# Designing a minibinder against interferon regulatory factor 1

The target is interferon regulatory factor 1 from Osteoglossocephalai, possibly just one domain of it.

Target sequence: MPSSRTRLRPWLEQKIESKSIPGLTWVDKGNKMFAIPWKHAARHGWEMDTDARIFMQWAVHTGKFKPGVTEPDPKTWKANFRSALNSLPDIKQVKDKSINKGSQAIRVYRMLEEVPKKKGTQPCLCSSF

Starting binder sequence: GLSKKEKYRKIAYEFAKNMVEELIEAGMLDERDFDRAKDEVRDNTSDKSDEFKKDEFDYFVDLVKDALEEVIKEVLKKNQ

This is the structural model for those sequences.
Amino acid sequence: MPSSRTRLRPWLEQKIESKSIPGLTWVDKGNKMFAIPWKHAARHGWEMDTDARIFMQWAVHTGKFKPGVTEPDPKTWKANFRSALNSLPDIKQVKDKSINKGSQAIRVYRMLEEVPKKKGTQPCLCSSF
Amino acid sequence: GLSKKEKYRKIAYEFAKNMVEELIEAGMLDERDFDRAKDEVRDNTSDKSDEFKKDEFDYFVDLVKDALEEVIKEVLKKNQ
Repeated sequence: MPSSRTRLRPWLEQKIESKSIPGLTWVDKGNKMFAIPWKHAARHGWEMDTDARIFMQWAVHTGKFKPGVTEPDPKTWKANFRSALNSLPDIKQVKDKSINKGSQAIRVYRMLEEVPKKKGTQPCLCSSF
Repeated sequence: GLSKKEKYRKIAYEFAKNMVEELIEAGMLDERDFDRAKDEVRDNTSDKSDEFKKDEFDYFVDLVKDALEEVIKEVLKKNQ
């Protein structure tokens, strides 16, 4: 059944507001700026259950990971999540507030005015009237 | 085995496929979205930058951009 799943931006807002992922939080809610934990998998102390949690949850949400069925692949989960963020015109990284190194590496993003429309996702079959 | 260039091309194509899949999932399929995707290639590959010398990573980024154009054309052709 093709059901509409929550898209990335509203999904992120839900995850931030639920406070269910440590480090995923508003850093300036008035300007819609939020932080995502971004520790590199090669760093000492990296743990999949915590440091890849948001990437895993997105992979489950999009059907790319099925716990207990498919093999965990946190590098792919992170890459797909990063690419999903970078595909959006209305969420932008705030590079000067992102911390690329250290034990608490984070990325800061800002949510801009929403872009409400998709173009040409499928031909309109109603033209066959 | 595979030459270094052939290995880079294979990896680049896989990155490009993943990037296009994410554009499709987001419904971001106009020319501005494709142009933005090309601009984001370096970031999308950034976790690999420490695995390369700087000039090799620049070359790899260009391969991903070339692959991205190719994959976009394939997707648009299938939707005709």

All structures and outcomes described here are computed predictions of the binding interface, not measurements.

## E to S at position 40

The first candidate replaces E with S at position 40, in the binder's second helix, and predicted affinity rises. Both side chains rest against target N86, so the contacts alone do not explain the gain. Perhaps a long, charged side chain is simply more than this spot needs. The candidate becomes the working design.

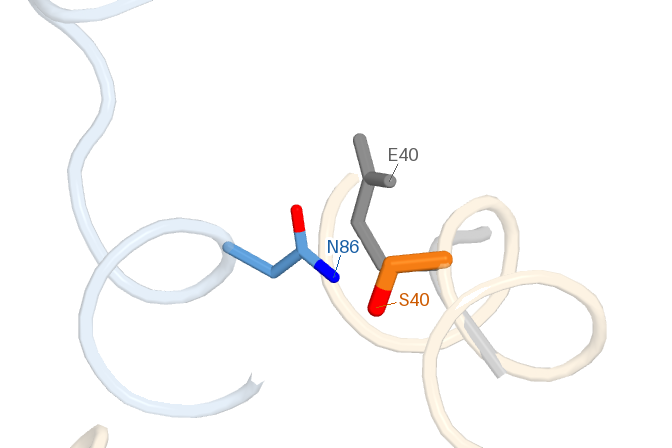
E to S at position 40 beside target N86, with the old side chain gray, the new one orange and target residues blue. Only one of the repeated predictions is pictured each time, with dashes for its possible hydrogen bonds; the discussion ignores those that don't recur across predictions.

## A to Y at position 26, M to I at 28, R to K at 36

With A to Y at position 26, M to I at 28 and R to K at 36, predicted binding is greatly reduced. The binder can no longer be placed reliably. Previously, its A26 only grazed the target, M28 lay against target P89, and R36 hydrogen-bonded to the backbone of target S87. Tyrosine may be too bulky, or lysine a poor substitute for arginine's hydrogen-bonding group, but the effects cannot be separated.

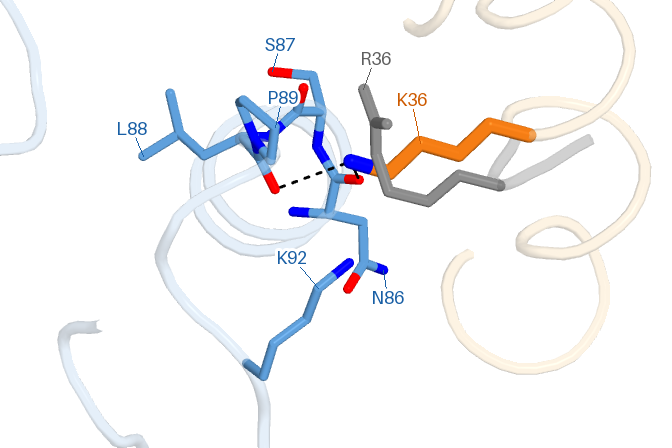
R to K at position 36, with target N86, S87, L88, P89 and K92.

## M to S at position 28

Predicted affinity falls when M becomes S at position 28, in the loop between the binder's first two helices. Methionine lay against the ring of target P89, whereas serine touches target S87 instead. Losing that nonpolar contact may be the cost here, and the working design keeps M28.

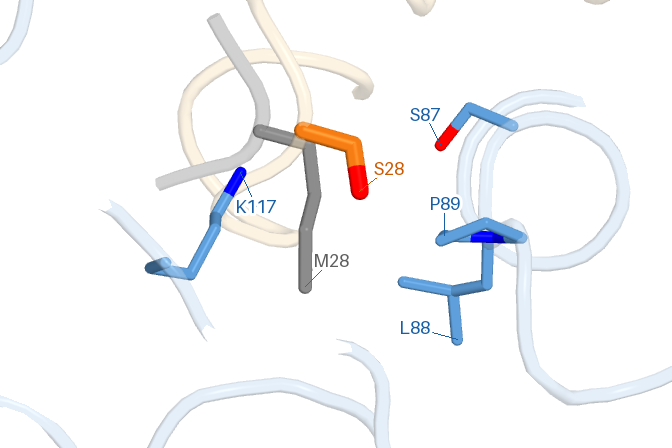
M to S at position 28 near target S87, L88, P89 and K117, with the old binder overlaid on the new pose.

## R to F at position 36, N to W at 44, D to W at 47

This candidate combines R to F at position 36, N to W at 44 and D to W at 47, and predicted affinity falls steeply. No dependable binding arrangement emerges. In the working design, these second-helix residues supply hydrogen bonds to target S87 and N86 and salt bridges to target K78 and R82. Large aromatic rings probably suit this polar surface poorly, though no single replacement can be blamed.

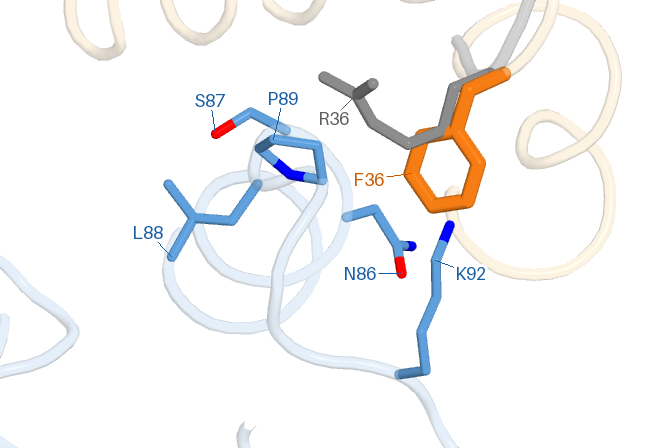
R to F at position 36, overlaid on the earlier design's pose, with target N86, S87, L88, P89 and K92.

## E to N at position 22

Replacing E with N at position 22, in the binder's first helix, reduces predicted binding. Glutamate formed a salt bridge with target K64 and lay against target S83 and A84. Asparagine keeps S83 and hydrogen-bonds to target N80, but gives up K64 and A84. Binder D43 also loses its backbone hydrogen bond with target R82, so the cost may lie partly in how the whole binder sits.

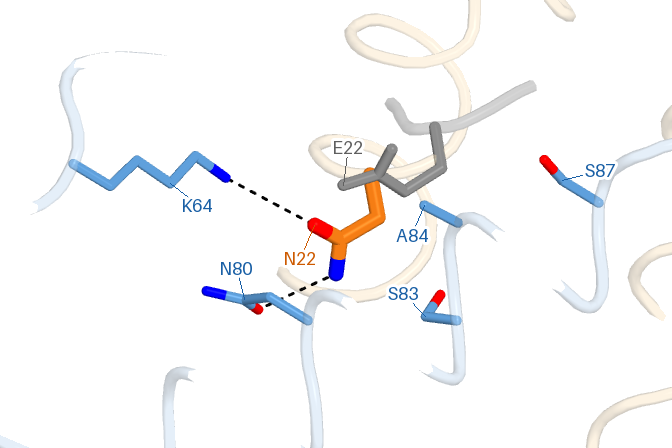
E to N at position 22, with target K64, N80, S83, A84 and S87.

## E to A at position 22

With E to A at the same position, predicted affinity rises. Alanine also forgoes the salt bridge to target K64, so that bridge is evidently dispensable. Its methyl group sits against target N80 and the binder moves, bringing its L23 onto target S83 and its E25 against target K64. A small, helix-favoring residue may let the helix settle better than glutamate or asparagine does. A22 joins the working design.

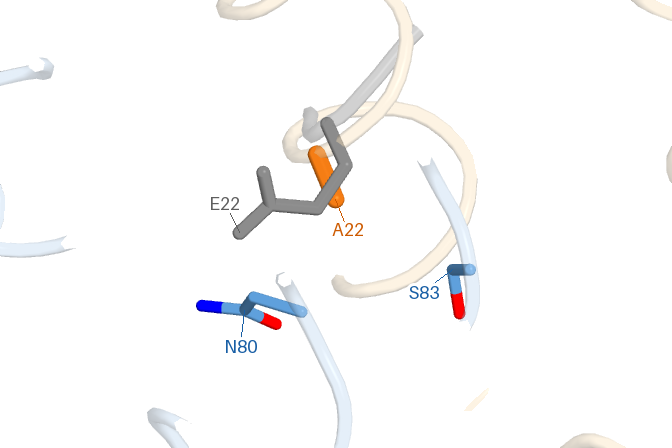
E to A at position 22 near target N80 and S83, with the old binder overlaid on the new pose.

## M to E at position 28

Changing M to E at position 28 sharply reduces predicted binding. In the current pose, methionine nestles among target A84, S87 and L88. Glutamate leaves that patch and touches target K117 without forming a salt bridge. It seems to surrender a largely nonpolar contact for little return, even though binder E25 gains a salt bridge to target R5.

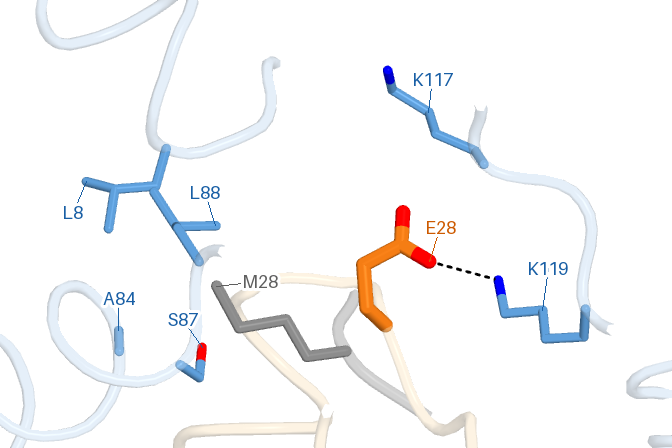
M to E at position 28, with target L8, A84, S87, L88, K117 and K119.

## N to L at position 44

For N to L at position 44, predicted affinity falls heavily. Binder N44 rests on target S83 and hydrogen-bonds to target N86, while with leucine the complex has no trustworthy geometry. The two side chains are similar in size, but leucine cannot hydrogen-bond, which suggests that the amide is what matters.

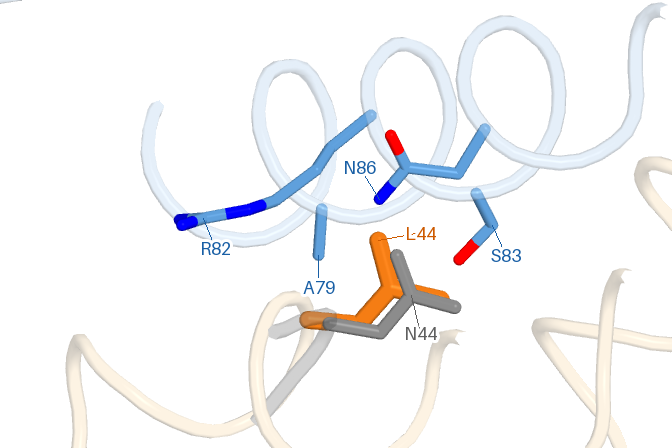
N to L at position 44, overlaid on the earlier design's pose, with target A79, R82, S83 and N86.

## E to D at position 25, D to Q at 33

Together, E to D at position 25 and D to Q at 33 improve predicted binding. At the end of the binder's first helix, E25 had a salt bridge with target K64, and the shorter D25 bridges both target R5 and K64 while touching T62. In the second helix, position 33 trades a salt bridge with target K117 for a hydrogen bond to target S87.

The binder also repositions, and its A26 forms a backbone-to-backbone hydrogen bond with target L8. Either replacement could be responsible for the gain, and both are carried forward.

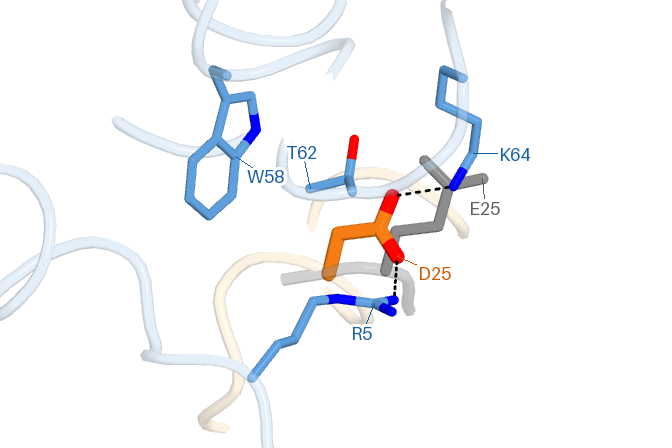
E to D at position 25, with target R5, W58, T62 and K64.

## E to D at position 56

Predicted affinity is essentially unchanged by E to D at position 56. Neither side chain makes lasting contact with the target from this spot in the binder's third helix, and the charge is the same. The working design retains E56.

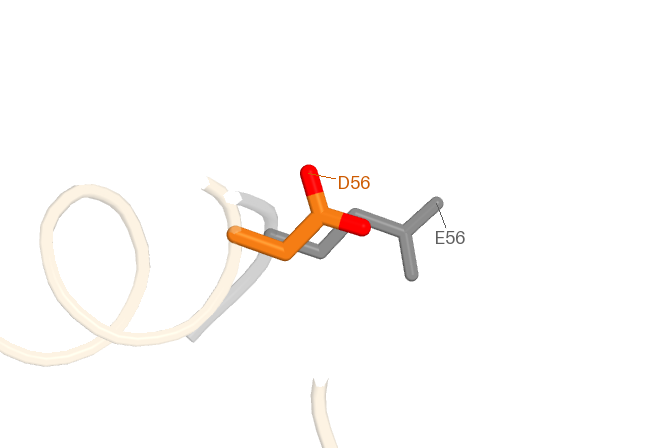
E to D at position 56, with no target residue close enough to be drawn.

## N to K at position 18, D to Q at 30, K to Y at 48

A candidate carrying N to K at position 18, D to Q at 30 and K to Y at 48 shows much reduced predicted binding. Binder K18 only brushes target T76 and N80, and position 30 still has no stable partner. Binder Y48 finds target K75 and A79, which lysine did not.

Meanwhile, binder A26 loses its backbone bond with target L8, and binder R32 leaves target P89 and V115. These losses may outweigh the gains, but this candidate cannot show which replacement causes them.

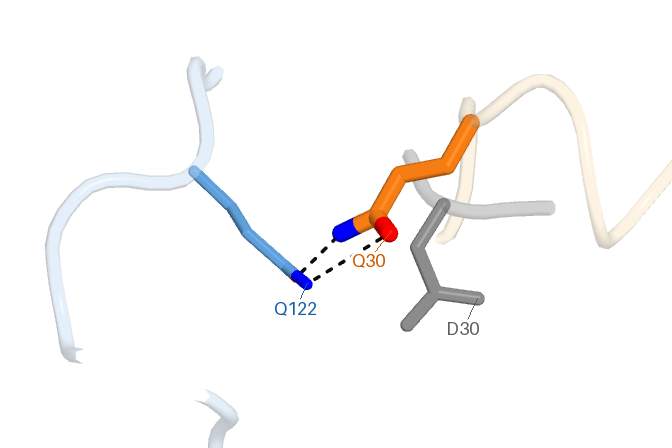
D to Q at position 30 near target Q122, with the old binder overlaid on the new pose.

## S to N at position 40

Replacing S with N at position 40 leaves predicted binding about the same. Asparagine touches target N86 just as serine does, and contacts gained and lost elsewhere appear to balance. The site seems to accept either small, neutral polar residue, and S40 stays.

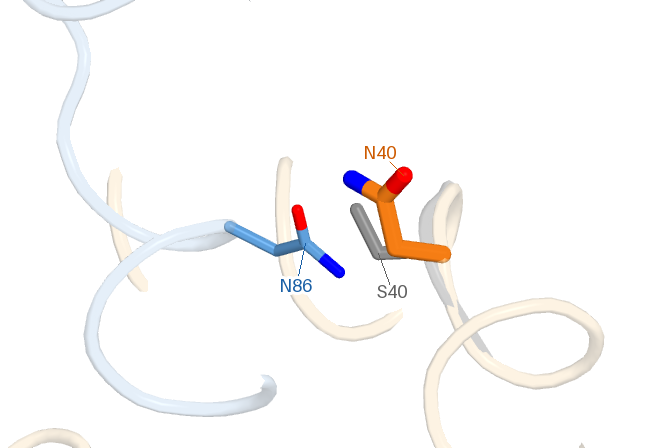
S to N at position 40 beside target N86.

## D to N at position 43

Predicted affinity drops markedly with D to N at position 43. In the working design, D43 forms salt bridges with target R82 and R107 and hydrogen-bonds to target N86. With asparagine, the binder's placement becomes uncertain. Since the replacement nearly preserves shape while removing charge, the negative charge between the arginines is probably what counts.

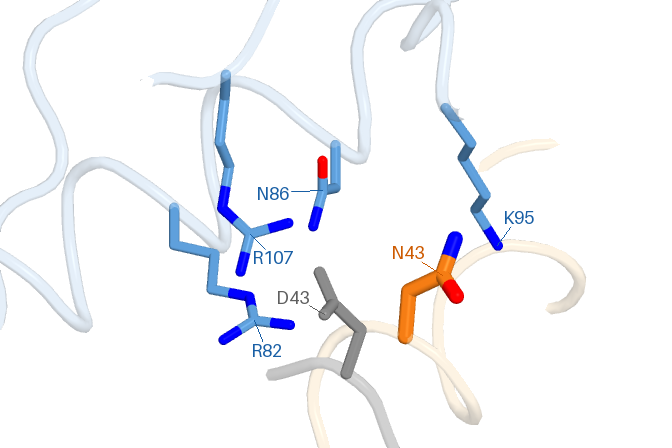
D to N at position 43, with target R82, N86, K95 and R107.

## R to H at position 32, Q to W at 33

Pairing R to H at position 32 with Q to W at 33 strongly reduces predicted binding. Binder R32 lay along target P89 and V115, but histidine holds no consistent contact. Tryptophan swaps glutamine's hydrogen bond to target S87 for contact with target L125. The binder moves, and its R36 loses backbone partners at target L88 and I91 while gaining S87. The pair probably unsettles the grip on this target loop.

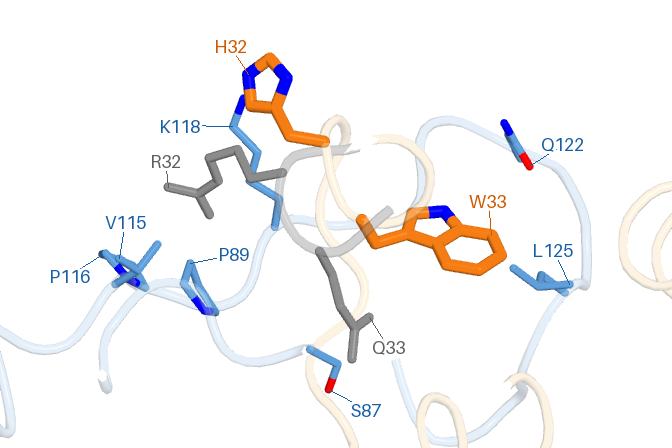
R to H at position 32 and Q to W at 33, with target S87, P89, V115 and L125 among the residues drawn.

## M to E at position 28, D to Q at 30, K to Y at 48

When M to E at position 28 accompanies D to Q at 30 and K to Y at 48, predicted affinity rises. Methionine lay against target L88 and P89, whereas glutamate forms a salt bridge with target R7 and a backbone hydrogen bond with target K117, despite sitting near the like-charged target E114. Binder Q30 now touches target K117, Y48 rests on target K75 and A79, and binder E51 gains a salt bridge to K75.

All three replacements have appeared in poorer candidates. E28 now has a charged partner that it lacked in the earlier pose. The other two previously came with K18, so that lysine may have been harmful, E28 may be helpful, or both. The three enter the working design together.

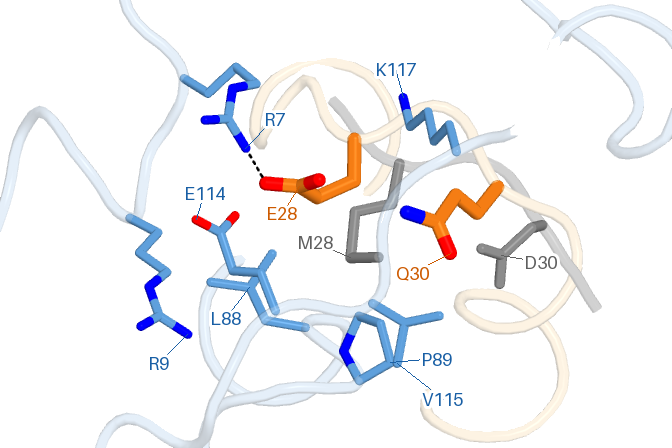
M to E at position 28 and D to Q at 30, with target R7, L88, P89, E114 and K117 among the residues drawn.

## R to T at position 36

With R to T at position 36, predicted binding is severely reduced. Binder R36 hydrogen-bonds to the backbone of target N86, L88, P89 and I91, whereas threonine scarcely reaches N86. Arginine's length and its spread of hydrogen-bond donors appear well matched to this stretch of backbone, consistent with the poor showing of the candidates containing lysine or phenylalanine here.

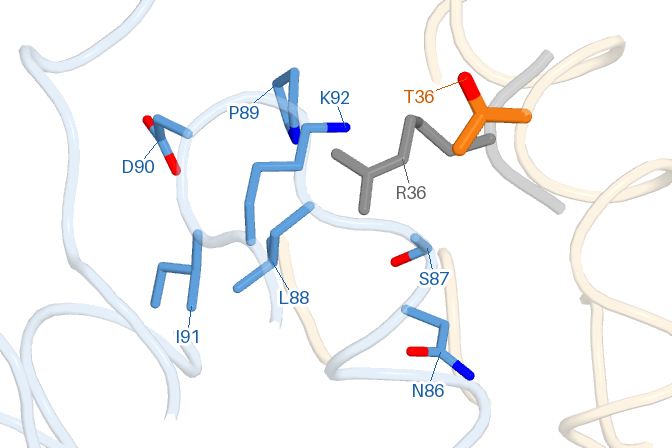
R to T at position 36, with the target segment from N86 to K92.

## D to V at position 25, Q to T at 33

Combining D to V at position 25 with Q to T at 33 makes predicted affinity fall substantially. Valine stays against target T62 and K64 but cannot form aspartate's salt bridges to target R5 and K64. Threonine touches target S87 without glutamine's hydrogen bond, and binder A26 loses its backbone bond with target L8. The lost polar interactions are a likely cause, though each replacement's share is unknown.

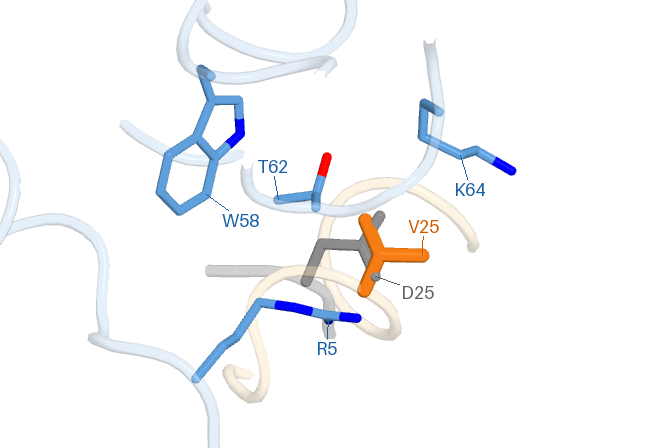
D to V at position 25, with target R5, W58, T62 and K64.

## The resulting design

The best design overall carries A22, D25, E28, Q30, Q33, S40 and Y48. Its predicted binding is greatly improved over the start, and its interface is modelled with confidence.

Final binder sequence: GLSKKEKYRKIAYEFAKNMVEALIDAGELQERQFDRAKDSVRDNTSDYSDEFKKDEFDYFVDLVKDALEEVIKEVLKKNQ

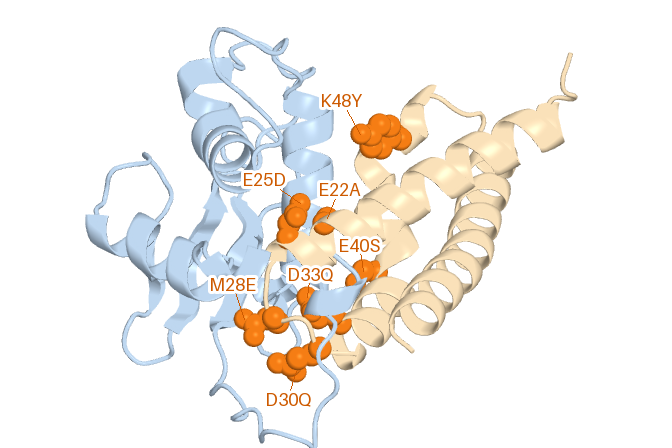
The whole final complex, with the target pale blue, the binder pale orange and side chains that differ from the start as orange spheres.

## What the target wants

The predictions favor a polar face on the binder's second helix. Single replacements point most clearly to arginine at 36 for the target backbone from N86 to I91, aspartate at 43 for target R82 and R107, and asparagine at 44 for target N86. Between them, position 40 does better with a small neutral residue than with glutamate. Binder D47 and E51 add salt bridges to target K78, R82 and K75, though neither is tested alone.

In the first helix, alanine is favored at 22, against target N80, S83 and A84. Support from combined replacements extends to aspartate at 25 for target R5 and K64, glutamine at 33 for target S87, and Q30 and Y48 against target K117 and K75. Position 28 depends on context, with methionine favored in the earlier poses and glutamate accepted when it reaches target R7.

The predictions argue against shortening binder R36, neutralizing D43, making N44 hydrophobic, or loading the second helix's hydrogen-bonding positions with large aromatics.